# Substitutions in a minibinder against a prophage Cro/CI regulator

The surface this binder covers is mostly beta strand, with exposed valines and a tryptophan bordered by polar loops and the C-terminal tail. It belongs to a Cro/CI family transcriptional regulator of prophage MuSo1, from an unclassified Marinomonas.

Target sequence, possibly one domain of the protein: MTLDSNSRDIAMYARGDSMEPTIYSGDSLVIDKTMSSVTSDGGIYVINYDGELFVQRVQKQFHGTVEITSDNKNYGDIVIPSSDLNTLRIIGRVVWSGHPMI

Starting binder: QPPHHHFPLSGPPLSAEERRIQRRMNALHVEIMAGDPDDPENIRKYEEFLALAQRYIDLRAEAAQ

Modelled complex:
Amino acid sequence: MTLDSNSRDIAMYARGDSMEPTIYSGDSLVIDKTMSSVTSDGGIYVINYDGELFVQRVQKQFHGTVEITSDNKNYGDIVIPSSDLNTLRIIGRVVWSGHPMI
Amino acid sequence: QPPHHHFPLSGPPLSAEERRIQRRMNALHVEIMAGDPDDPENIRKYEEFLALAQRYIDLRAEAAQ
Repeated sequence: MTLDSNSRDIAMYARGDSMEPTIYSGDSLVIDKTMSSVTSDGGIYVINYDGELFVQRVQKQFHGTVEITSDNKNYGDIVIPSSDLNTLRIIGRVVWSGHPMI
Repeated sequence: QPPHHHFPLSGPPLSAEERRIQRRMNALHVEIMAGDPDDPENIRKYEEFLALAQRYIDLRAEAAQ
């Protein structure tokens, strides 16, 4: 059985502060799981990297490398060479986020 | 300027329908997070929010074609 765009699990909660001020810990996220490949425009994705889930800005770069960046500049960026891309799986693209306090 | 955020990450500018959906999703989200998660009406609001989110996803996919 395939769980695709009809799945009720398109919403998740963010944890951590690496994407502040764009996404805060506890924000609700809506994920387009049909978006399983990275584009060059620097979108925000839910990724599985080395067995763990993250919400990060991901951009495809030259020669098949992928750059993973944090909007919180207290964090460093990660560049994944094409030889290591098997450790990275794109779960989906974040298309909406909501902060619970107004 | 609003306290909560969403953003079009990329792709064409949002249509009027897409902006209307986002406004409804934002309003529902405020109510859902303020409400009792076990209240049947709050559950109904969450179900409406998810349906709108799916429609928003579908519209963005169509706009990218």

The 65-residue binder has an N-terminal loop followed by two helices. All structures and binding outcomes here come from computation, not experiment. Each mutant is compared with the template, the best design so far. Residues belong to the binder unless marked as the target's.

## Serine 10 to alanine, glutamine 54 to asparagine, isoleucine 57 to leucine

This mutant is expected to be a much weaker binder, with no reliable pose. Alanine lacks the hydroxyl of Ser10, which hydrogen bonds to target Asp41 and Arg93. In helix 2, Ile57 rests against target Asp32, while Gln54 only grazes target Ile10. The effects cannot be separated.

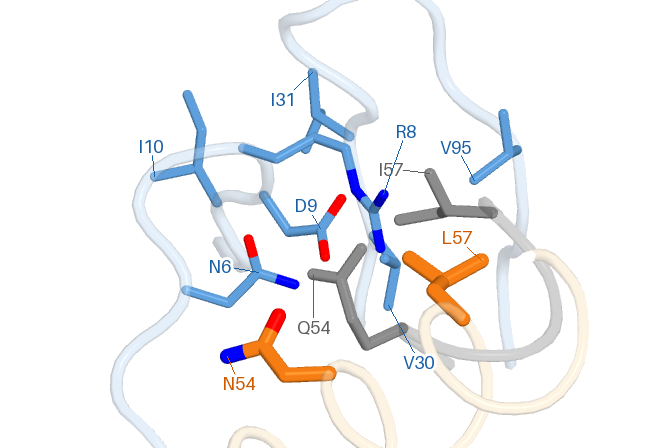
Positions 54 and 57 near target Ile10 and Val30, with old side chains gray, new ones orange and the target blue. In every panel, a dashed line is a polar contact in that particular model; the text goes by what most predictions agree on, which may be fewer bonds.

## Proline 2 to glutamate, glutamine 22 to arginine

Expect a weaker binder. Neither original residue holds a steady target contact, so the contacts do not explain why the pose becomes uncertain.

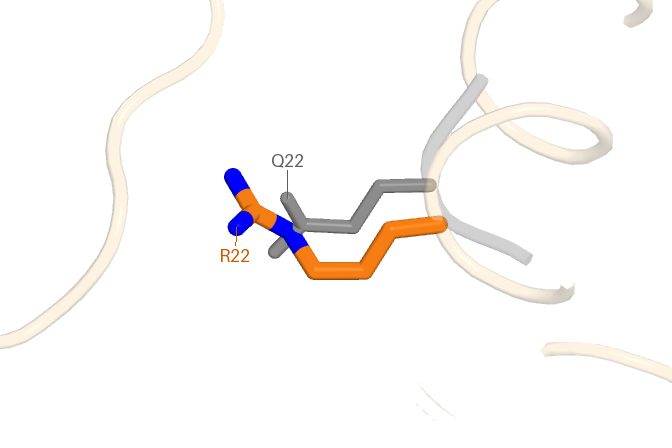
Glutamine 22 to arginine, with no target residue close enough to draw.

## Leucine 9 to isoleucine, asparagine 26 to aspartate, phenylalanine 49 to alanine

Much weaker binding is predicted, without a dependable pose. In the template, Leu9 lies on target Val94, Asn26 hydrogen bonds to target Trp96, and Phe49 covers target Val30 and Trp96. Removing that phenyl ring plausibly leaves a hydrophobic gap.

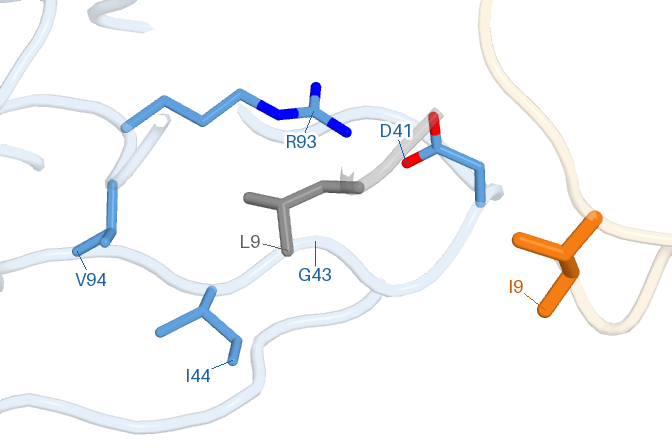
Leucine 9 to isoleucine near target Ile44 and Val94.

## Arginine 20 to glutamate, isoleucine 43 to alanine, glutamine 54 to asparagine

The expected result is a far weaker binder that cannot be placed confidently. Arg20 and Ile43 have no steady target contacts and Gln54 hardly any, so the interface offers no explanation.

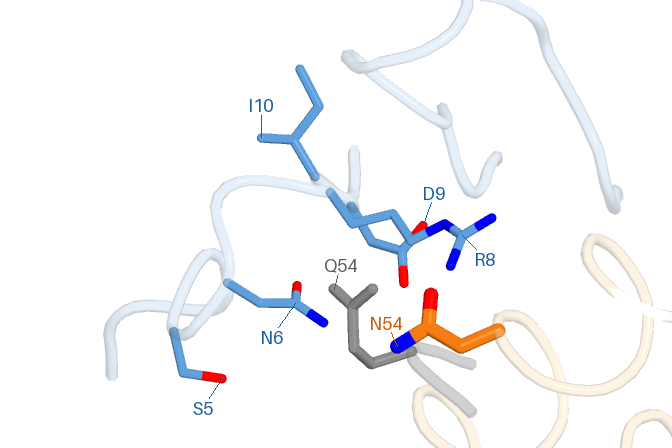
Glutamine 54 to asparagine near target Arg8 and Ile10.

## Phenylalanine 7 to methionine, leucine 9 to tyrosine, asparagine 26 to methionine

Predicted binding falls sharply, and no clear pose emerges. Methionine cannot reproduce Asn26's hydrogen bond to target Trp96, and tyrosine may be too bulky where Leu9 meets target Val94. Phe7 only brushes target Val95 and Ser97.

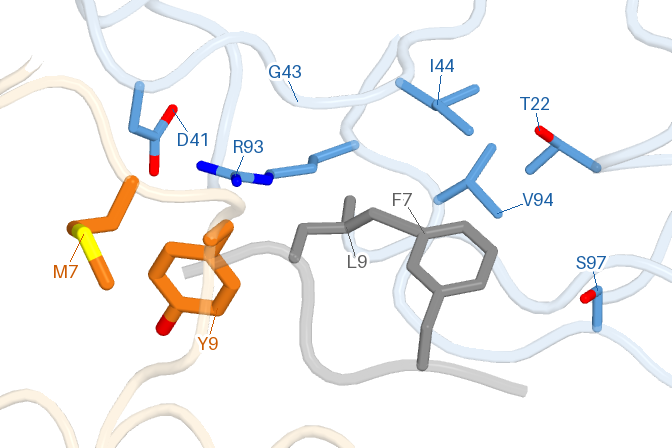
Met7 and Tyr9 near target Val94 and Ser97.

## Serine 10 to asparagine, glutamine 54 to tryptophan

These substitutions are expected to give a much weaker binder, and the pose is unresolved. Asparagine may be too long for Ser10's place beside target Asp41 and Arg93, or tryptophan may crowd target Ile10.

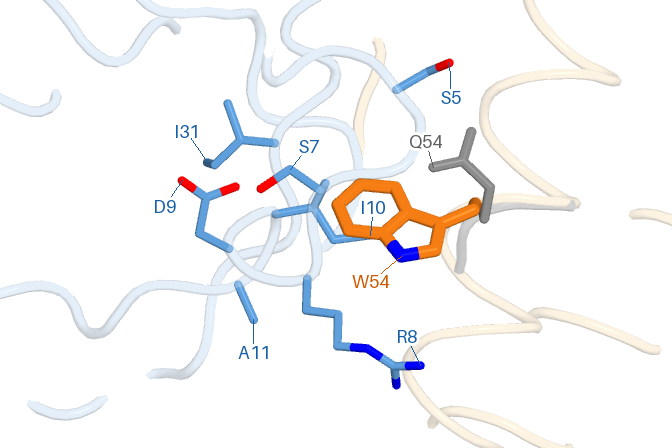
Glutamine 54 to tryptophan near target Arg8 and Ile10.

## Serine 10 to valine, valine 30 to tyrosine, tyrosine 56 to glutamine

A far weaker binder is expected, lacking a credible pose. Valine puts a branched, nonpolar group at a polar site, and glutamine removes the ring that Tyr56 lays on target Val95. Either could matter. The binder's Val30 has no steady target contact.

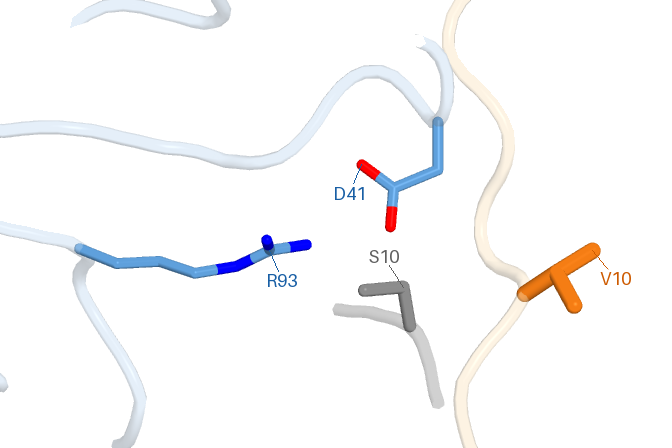
Serine 10 to valine beside target Asp41 and Arg93.

## Proline 3 to tyrosine, histidine 29 to glutamine

This pair is predicted to bind much more weakly, with an uncertain placement. His29, in helix 1, hydrogen bonds to target Ser28 and packs against target Trp96 and Gly98. Glutamine can hydrogen bond but has no flat ring, a likelier loss than Pro3's glancing contact with the target's tail.

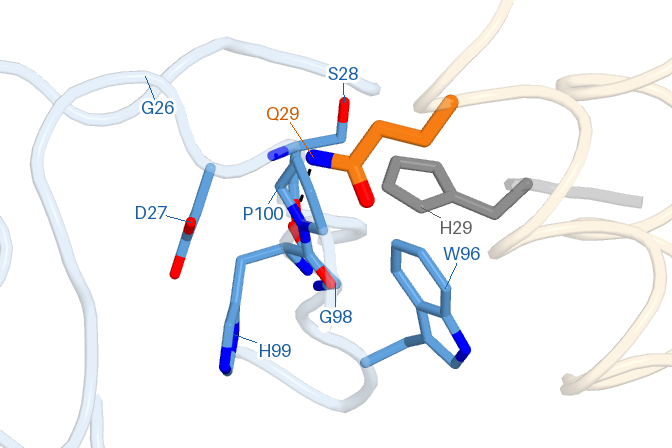
Histidine 29 to glutamine near target Ser28, Trp96 and Gly98.

## Proline 2 to glutamate, histidine 4 to tyrosine, glutamate 62 to alanine

This mutant is expected to be a stronger binder and becomes the template. The pose shifts: where His4 touched target His99, Tyr4 lies on target Trp96 and Gly98. His5 and Phe7 gain backbone hydrogen bonds to target Ser97 and Val95, respectively, much like a strand pairing. Positions 2 and 62 make no steady target contact, so the larger ring is a plausible cause, though it is not tested alone.

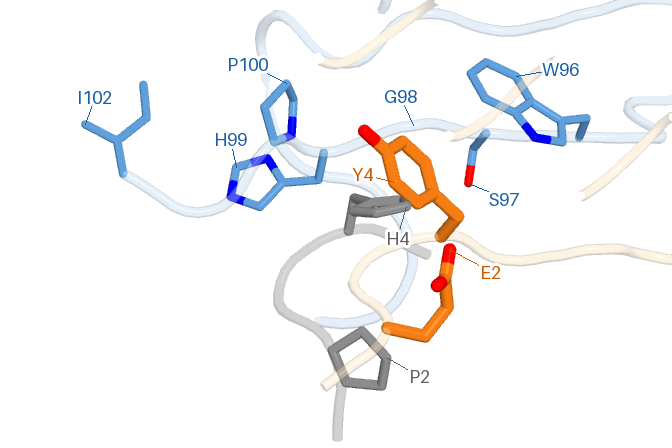
Glu2 and Tyr4 near target Trp96, Gly98 and His99.

## Tyrosine 4 to aspartate, leucine 9 to methionine, isoleucine 57 to valine

The prediction is a much weaker binder with no trustworthy pose. Aspartate puts a charge where Tyr4's ring covers target Trp96, and valine shortens the side chain reaching target Ile10 and Asp32. Leu9 makes only marginal contact in this template.

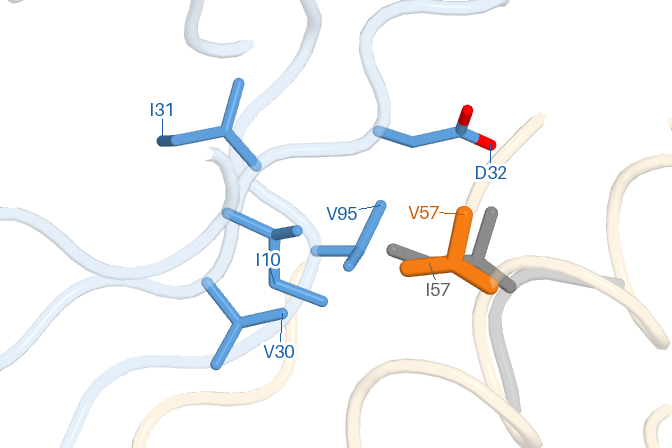
Isoleucine 57 to valine near target Ile10, Val30 and Asp32.

## Phenylalanine 7 to proline, proline 8 to asparagine, serine 10 to glycine

A stronger binder is expected, and all three substitutions carry forward. Pro7 touches only target Thr22, giving up Phe7's broad packing and its backbone bond to target Val95. Asn8 gains a backbone hydrogen bond to target Arg57, while Gly10 loses Ser10's backbone bond to target Asp41.

As the pose shifts, Tyr4's packing and His5's bond to target Ser97 disappear. Leu9, however, settles onto target Val94 and Trp96, and Tyr56 also reaches that tryptophan. This hydrophobic packing may outweigh the losses.

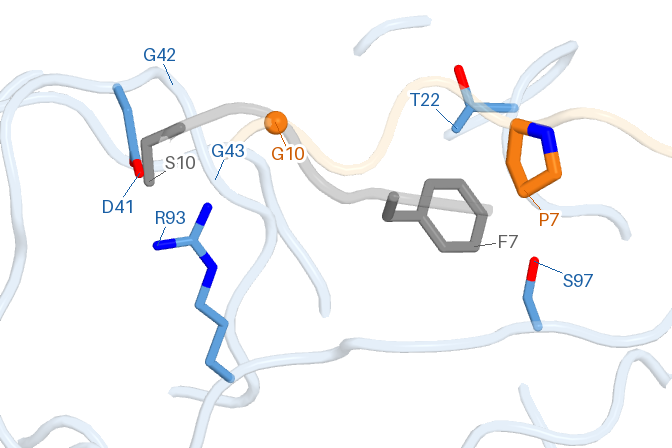
Pro7 and Gly10 near target Thr22 and Asp41, with the old binder laid onto the new pose.

## Leucine 9 to alanine, glutamine 22 to leucine, histidine 29 to serine

Binding is expected to be far weaker, in a different pose. Ala9 leaves target Val94, Val95 and Trp96 for target Met35, Ser36 and Ser37. Leu22 picks up target Val95, but Ser29 keeps only target Trp96, losing the hydrogen bond to target Ser28. Shrinking two anchors probably lets the binder move.

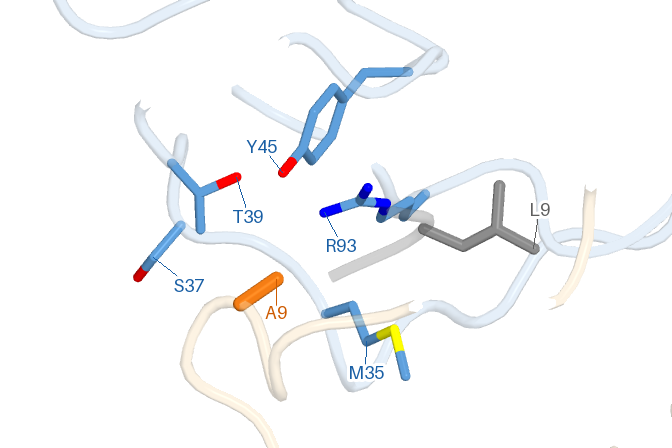
Leucine 9 to alanine near target Met35 and Ser37, with the old binder laid onto the new pose.

## Asparagine 8 to tryptophan, glycine 10 to tyrosine

Here a much weaker binder is predicted, without a settled pose. Asn8 bonds to target Arg57 through backbone, and Gly10 skims target Asp41, Gly42 and Gly43. Two large rings may not fit along that path.

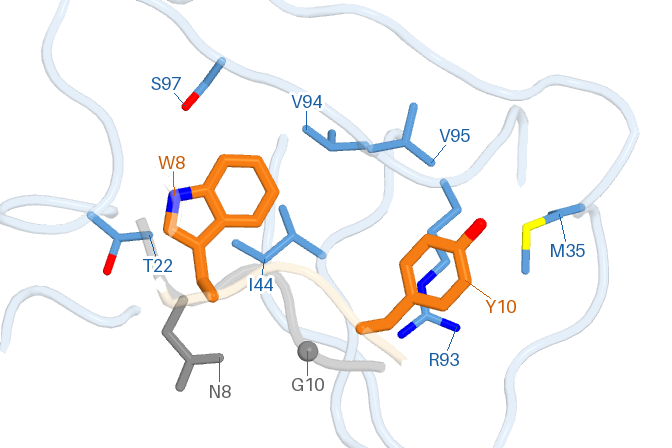
Trp8 and Tyr10 with target Ile44, Arg93 and Val94.

## Leucine 9 to threonine, glycine 11 to asparagine, isoleucine 57 to leucine

The mutant should be a far weaker binder according to the model, which cannot place it reliably. Threonine is shorter and more polar than leucine, probably a poor match for target Val94 and Trp96. Asn11 adds bulk near target Asp41, and Leu57 moves a branch point that faces target Ile10, Val30 and Asp32.

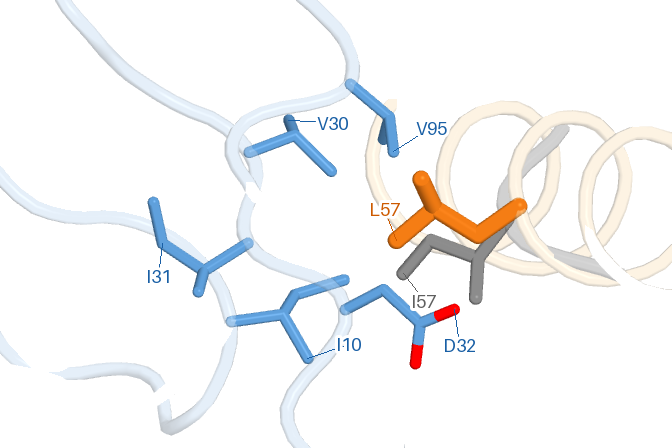
Isoleucine 57 to leucine near target Val30 and Asp32.

## Glycine 10 to alanine, isoleucine 21 to valine

The expectation is a stronger binder, and this becomes the template. Ala10 packs against target Asp41, which glycine only skimmed, while position 21 still has no steady target contact. Pro3 gains a backbone bond to target Met101, and Tyr4 packs on target Gly98 and His99. The added methyl may steady the loop. Ala10 also appears in the first mutant, so its value may depend on the accompanying residues.

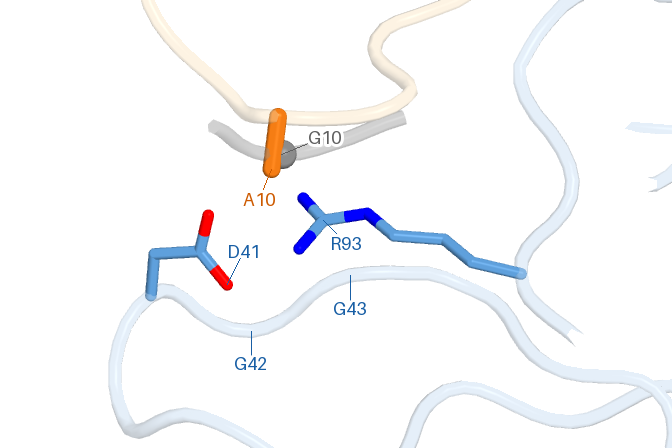
Glycine 10 to alanine beside target Asp41 and Arg93.

## Glycine 11 to asparagine, glutamine 54 to tryptophan

Expected binding is much weaker, and the pose is doubtful. Gly11 lightly touches target Asp41 and Arg93, as Gln54 does target Arg8. Added bulk could hurt, but such slight contacts settle little.

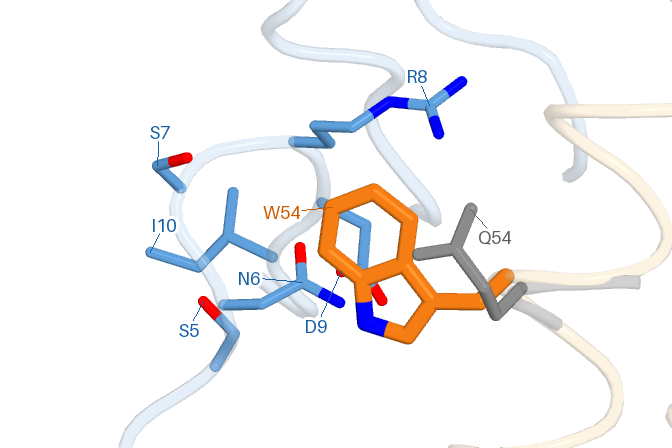
Glutamine 54 to tryptophan near target Arg8 and Ile10.

## Leucine 9 to phenylalanine, alanine 53 to isoleucine, isoleucine 57 to serine

This combination is expected to be a much weaker binder, with no convincing pose. Phenylalanine may overfill Leu9's site. Ala53 and Ile57 both meet target Val30, so isoleucine may crowd that contact while serine strips away hydrophobic cover.

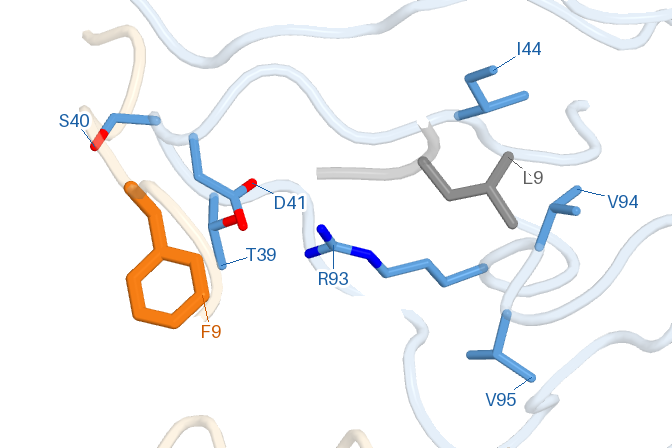
Leucine 9 to phenylalanine near target Ile44 and Val94.

## What this target wants from a binder

The best design is the mutant that adds Ala10 and Val21 to the inherited Glu2, Tyr4, Pro7, Asn8 and Ala62. It is expected to be a far stronger binder than the start, with a confidently modelled interface.

Final binder: QEPYHHPNLAGPPLSAEERRVQRRMNALHVEIMAGDPDDPENIRKYEEFLALAQRYIDLRAAAAQ

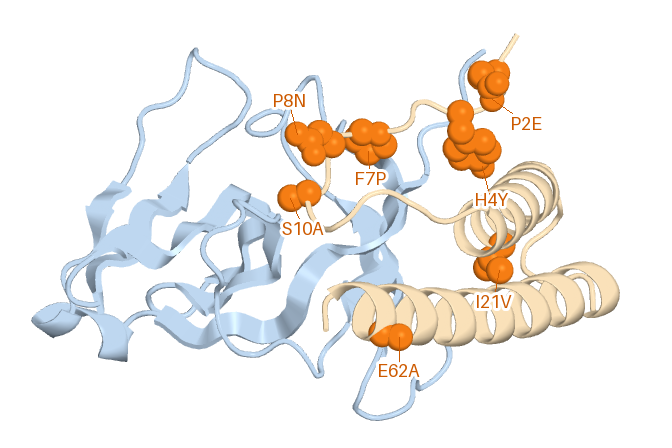
The final complex, with the target pale blue, the binder pale orange and changed side chains as orange spheres.

The predictions favor enclosing target Trp96 with hydrophobic Leu9, Met25, Phe49 and Tyr56, plus a hydrogen bond from Asn26. His29 supplies both a ring and a hydrogen bond to target Ser28. Small Ala53 and branched Ile57 cover target Val30.

In the loop, they favor Tyr4 against the target's tail, a small residue at position 10, and backbone bonds from Pro3, His5 and Asn8 to target Met101, His99 and Arg57, respectively.

They disfavor replacing Leu9, His29 or Ile57, removing the rings at 49 and 56, and going larger than serine at 10 or glycine at 11. Every mutant combines substitutions, so these preferences for individual positions remain inferences.